The binder, an antibody Fv, covered two stretches of a CENP-V/GFA domain-containing protein from Pseudomonadota. One ran from a loop into a charged strand, and the other mixed acidic and hydrophobic residues across loops and a short helical segment. All structures and binding outcomes here were computed predictions, not measurements.

Target: MLTGGCHCGAVRYSAASLPDRHSLCHCTDCRRSAGAPLVAWAIFPLGDVTVTRGTPKIRASSDHGRRHFCPDCGTGLFYTSDVVFPGLIDVQTATLDDPDLVIAPSAHIQVAERIGWMQDAHRFPEFERYPGGDG

Starting design: VH: QVQLVQSGAEVKKPGASVKVSCKASGYISATSLIHWVRQAPGQGLEWMGYILLKKGATKYNEKFKGKATMTSDTSASTAYMELSSLRSDDTAVYYCARTEGGSQSMEYWGQGTTVTVSS VL: DIVMTQSPSTLSASVGDRVTITCKASQSIYGMLAWYQQKPGKAPKLLISDANKLQSGVPSRFSGSGSGTEFTLTISSLQPDDFATYFCQQAFDMPLTFGQGTKLEIK

Numbering is sequential along each chain. Binder residues are labelled VH or VL, and unlabelled residues belong to the target.

At the outset, VH lay against L18, L101, I103 and A104, with lysines pairing with D98 and D20. VL met D20, R21 and S106. Each mutant was built from the working design, the best so far, and compared with it.

## Mutant 1

Checked in silico, L to W at VH position 52 with T to A at VH position 58 looked like a downgrade. The leucine had rested on L101, and tryptophan also reached V102 and I103. However, VH L33 and VH Y50 lost I103, and VH K55 lost its salt bridge to D98, suggesting that the bulky ring displaced its neighbours. VH position 58 only grazed L18 either way.

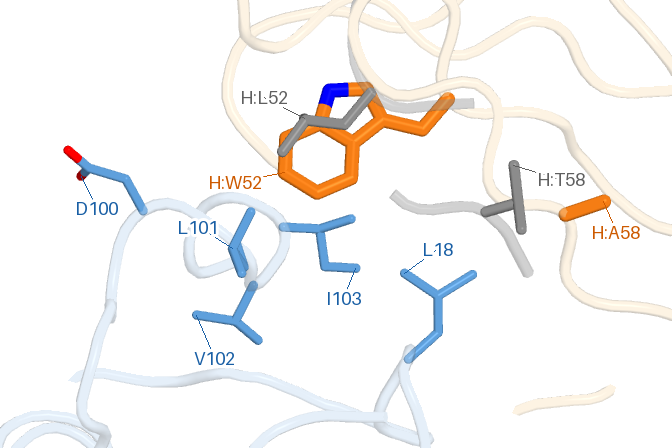
VH L to W at 52 and T to A at 58 near L18 and D100 to I103, with old side chains gray, new ones orange and target residues blue. In every panel, a dashed line is a polar contact in that particular model; the text follows the consensus of the predictions, so the two can differ.

## Mutant 2

Per the model, A to V at VH position 57 with F to I at VL position 92 probably impaired recognition. Valine kept alanine's contact with L101 and added L18, while isoleucine stayed against R21. The contacts did not explain the decline, though an aromatic ring may suit arginine's flat guanidinium group better.

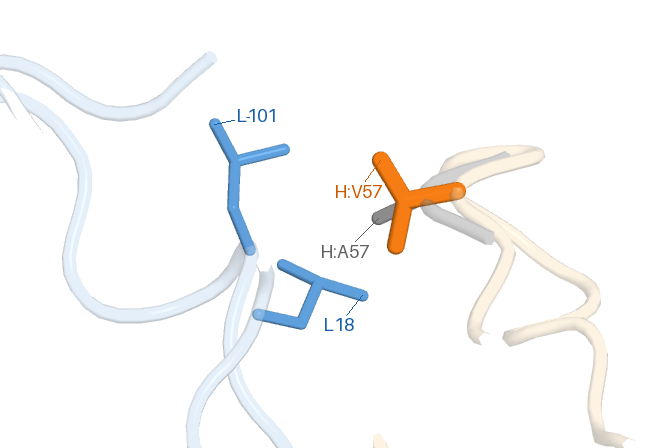
VH A to V at 57, beside L18 and L101.

## Mutant 3

With L to I at VH position 33 and M to K at VL position 94, expected binding was on par with the working design's. Both isomers touched I103. Lysine lay against D20 as methionine had, and added a hydrogen bond to its backbone without evident net benefit.

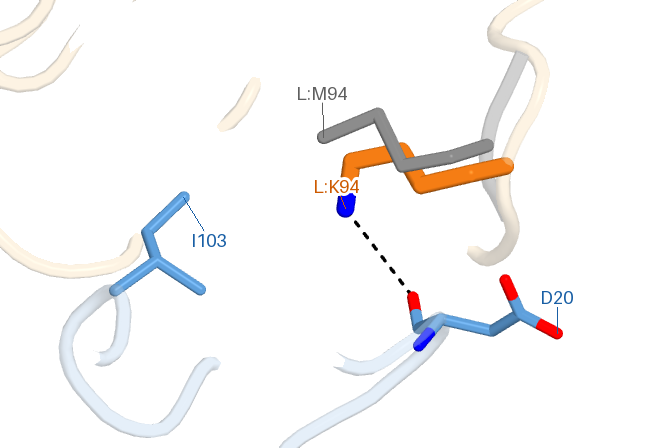
VL M to K at 94, with D20 and I103.

## Mutant 4

The computed read on M to F at both VH position 106 and VL position 32 was probably no real difference in affinity. The VH site made no lasting target contact in either form. In VL, methionine's packing against S106 gave way to a light brush with S106 and A107.

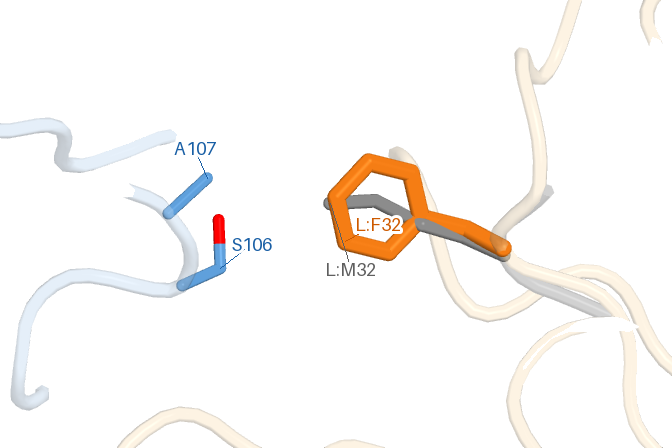
VL M to F at 32, near S106 and A107.

## Mutant 5

With L to M at VH position 52 and K to F at VH position 55, predicted affinity came out even. Flexible methionine kept L101 and added V102. Phenylalanine stayed against D100 but gave up lysine's L101 contact and D98 salt bridge. Either that bridge was dispensable or the methionine compensated.

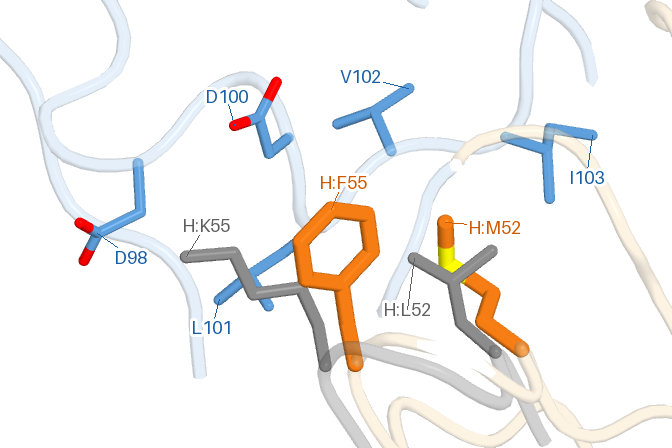
VH L to M at 52 and K to F at 55, with D98 and D100 to I103.

## Mutant 6

In silico, K to T at VH position 59, Q to F at VH position 104 and M to N at VL position 32 looked like a major downgrade. The complex could not be placed reliably, so its new contacts were unknown. VH K59 had touched L18 and D20, hydrogen-bonding to the first's backbone and salt-bridging the second. Short, neutral threonine was a plausible culprit, though the other edits may have contributed.

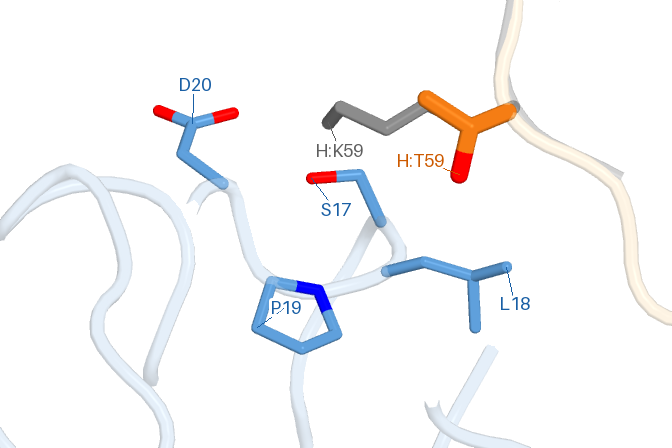
VH K to T at 59, overlaid on the working design's pose beside S17 to D20.

## Mutant 7

According to the model, T to A at VH position 58 with M to F at VL position 32 probably enhanced recognition. Both entered the working design. Alanine skimmed L18 as threonine had, phenylalanine traded S106 packing for glancing contact with S106 and A107, and VH L52 gained V102. These small shifts offered little explanation, and each edit had appeared earlier in a pair that brought no gain.

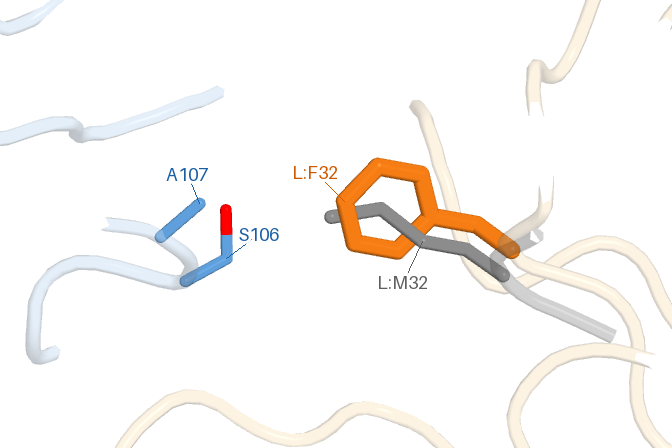
VL M to F at 32, beside S106 and A107.

## Mutant 8

For A to G at VH position 58 with D to E at VL position 93, binding was expected to be weaker than the working design's. Glutamate kept the R21 salt bridge and avoided aspartate's close approach to the like-charged D20, while glycine still grazed L18. The contacts showed no cause, but glycine may have loosened its loop.

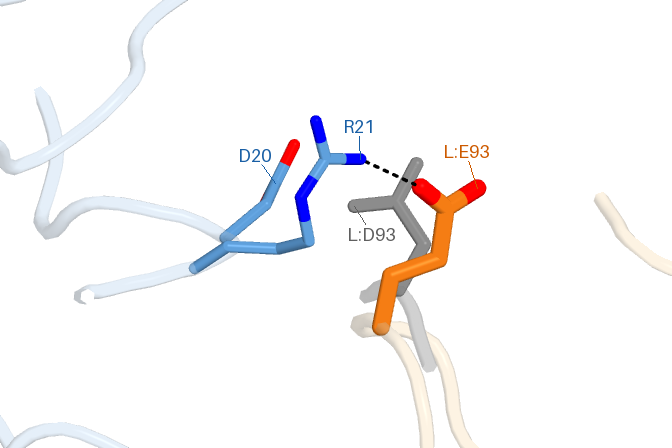
VL D to E at 93, with D20 and R21.

## Mutant 9

The prediction for F to Y at VL position 92 with D to T at VL position 93 was a probable gain in affinity, and both were carried forward. Both positions still lay against R21. Threonine gave up the salt bridge there but removed a negative charge near D20, which gained packing from VH K59 and a backbone-to-backbone hydrogen bond with VL M94. A small neutral residue may have let the loop settle closer.

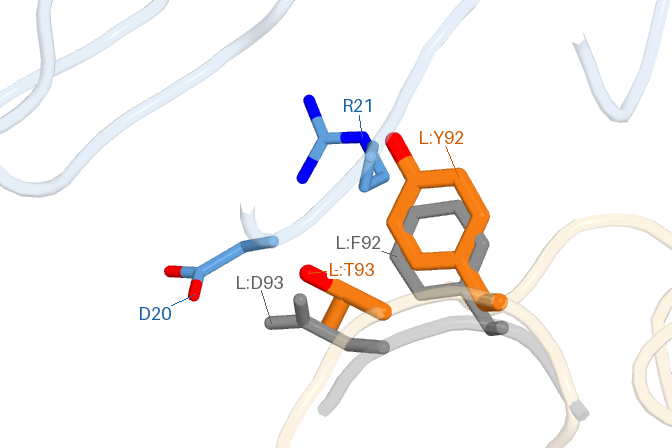
VL F to Y at 92 and D to T at 93, with D20 and R21.

## Mutant 10

After A to I at VH position 30 and Q to L at VH position 104, modelled affinity came out level with the working design's. Isoleucine reached D100, where alanine had made no stable contact, while leucine lost glutamine's faint touch on I103. Neither edit was adopted from this mutant.

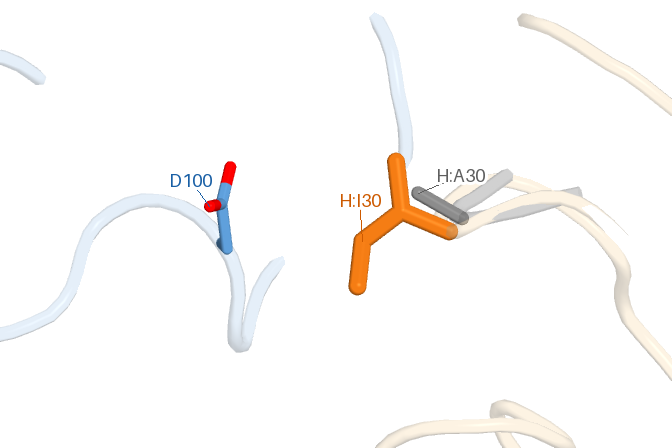
VH A to I at 30, beside D100.

## Mutant 11

Checked computationally, L to I at VH position 52, T to R at VL position 93 and M to Y at VL position 94 looked like a severe downgrade. The old residues had covered L101, V102, R21 and D20, but no trustworthy arrangement emerged for the mutant. Repulsion between the new arginine and R21 was one possible cause.

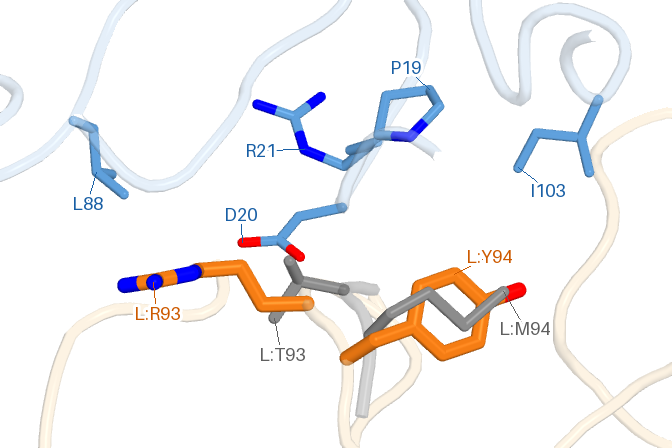
VL T to R at 93 and M to Y at 94, with P19 to R21, L88 and I103.

## Mutant 12

Per the model, Q to L at VH position 104 with M to F at VL position 94 probably weakened recognition. Phenylalanine preserved methionine's D20 contacts and reached I103, which the new leucine did not touch steadily. VL T93 gained a hydrogen bond to the D20 backbone, while VH K59 lost its packing there. The ring may have been crowded, since VH L33 also lay against I103.

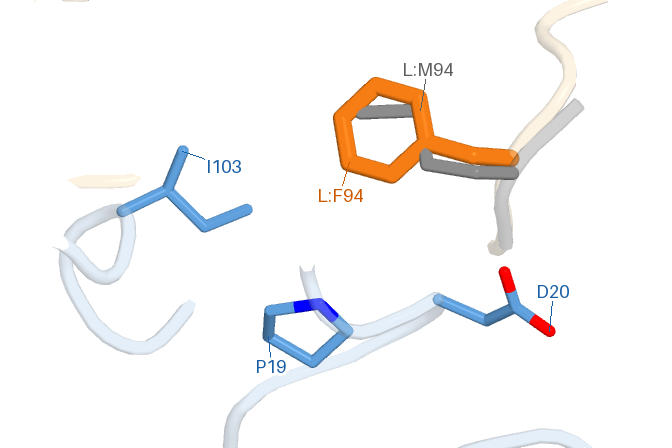
VL M to F at 94, with P19, D20 and I103.

## Mutant 13

For A to I at VH position 30, L to A at VH position 33 and M to F at VL position 94, expected binding was stronger. All three joined the working design. Isoleucine added D100, and phenylalanine again spanned D20 and I103, with the same shifts at VL T93 and VH K59.

This time alanine largely withdrew from I103, while VH L52 gained I103 and VH A57 gained L101. Shrinking one side chain plausibly made room for a larger one on the other chain, although no mutant isolated that effect.

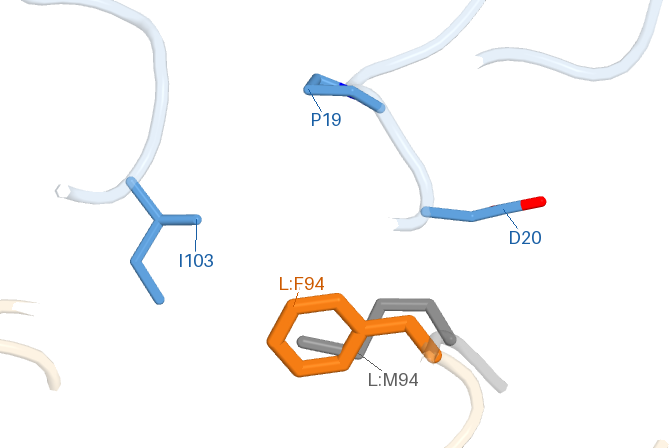
VL M to F at 94, near P19, D20 and I103.

## Mutant 14

The computed read on L to F at VH position 52 with Q to V at VH position 104 was probably a large loss in affinity. Valine, like glutamine, only brushed I103. Phenylalanine kept I103 but exchanged L101 for V102. VH T31 lost A104, VH Y50 lost I103, and VH K55 traded its D98 salt bridge for a hydrogen bond to the D100 backbone. As with tryptophan, a ring here seemed to disturb its neighbours.

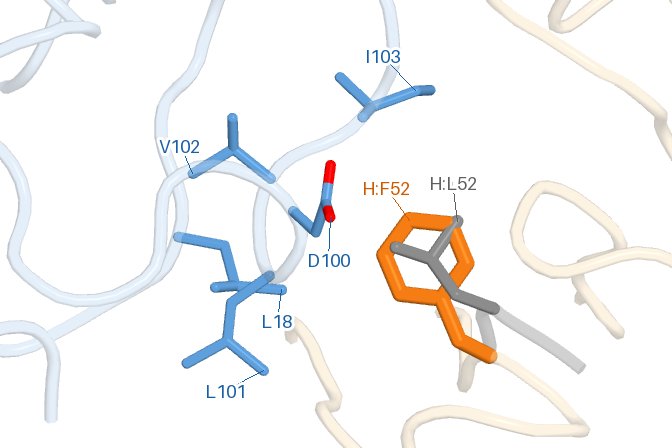
VH L to F at 52, with L18 and D100 to I103.

## Mutant 15

With Y to I at VH position 50 and G to D at VH position 102, predicted affinity came out far behind. Tyrosine had bridged L18 and I103, whereas isoleucine held only I103. Aspartate skimmed P105 to A107 instead of glycine's A104 to S106, perhaps at a cost in desolvation or loop strain. New packing by VH A57 on L18 and VH K59 on P19 and D20 did not compensate.

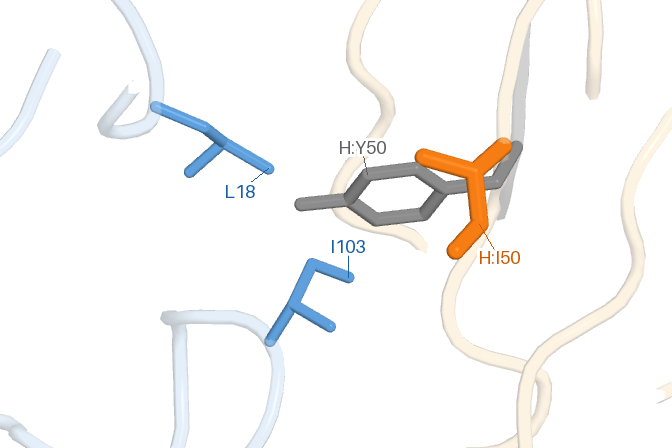
VH Y to I at 50, with L18 and I103.

## Mutant 16

In silico, T to I at VH position 31 with A to S at VH position 57 looked like a wash. The positions kept A104 and L101, respectively. Serine added a hydrogen bond to the L101 backbone, and VH G102 formed one with the P105 backbone. Such bonds may only have repaid the cost of displacing water.

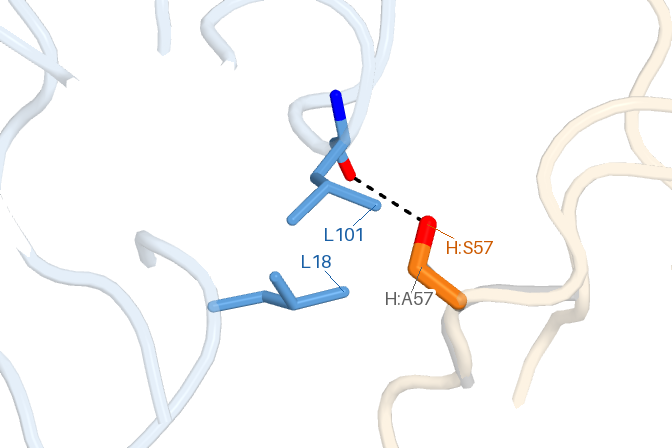
VH A to S at 57, beside L18 and L101.

## What the predictions favored

Mutant 13 was the best design, predicted to bind far better than the start, with a confidently modelled interface.

Final design: VH: QVQLVQSGAEVKKPGASVKVSCKASGYISITSAIHWVRQAPGQGLEWMGYILLKKGAAKYNEKFKGKATMTSDTSASTAYMELSSLRSDDTAVYYCARTEGGSQSMEYWGQGTTVTVSS VL: DIVMTQSPSTLSASVGDRVTITCKASQSIYGFLAWYQQKPGKAPKLLISDANKLQSGVPSRFSGSGSGTEFTLTISSLQPDDFATYFCQQAYTFPLTFGQGTKLEIK

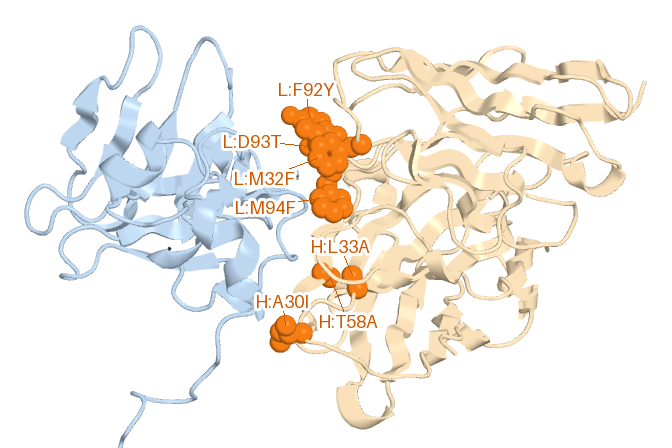
The final complex, with the target pale blue, the binder pale orange and side chains changed from the start as orange spheres.

The predictions favored hydrophobic cover over L18, L101 and I103: tyrosine at VH 50, leucine at VH 52 (methionine was tolerated), and phenylalanine at VL 94 when paired with a small residue at VH 33. At the edges, VH I30 and VH K55 met D100, and VL F32 met A107. The charged strand was best served by lysine at VH 59 for D20, an aromatic at VL 92 against R21, and neutral threonine at VL 93, with hydrogen bonds to the D20 backbone.

Because edits came in groups, individual preferences remained inferences. The predictions argued against rings at VH 52, smaller residues at VH 50 or VH 59, and charge at VL 93. Extra contacts alone were no guarantee of a gain, and side chains that shared the space around I103 without crowding seemed to matter more.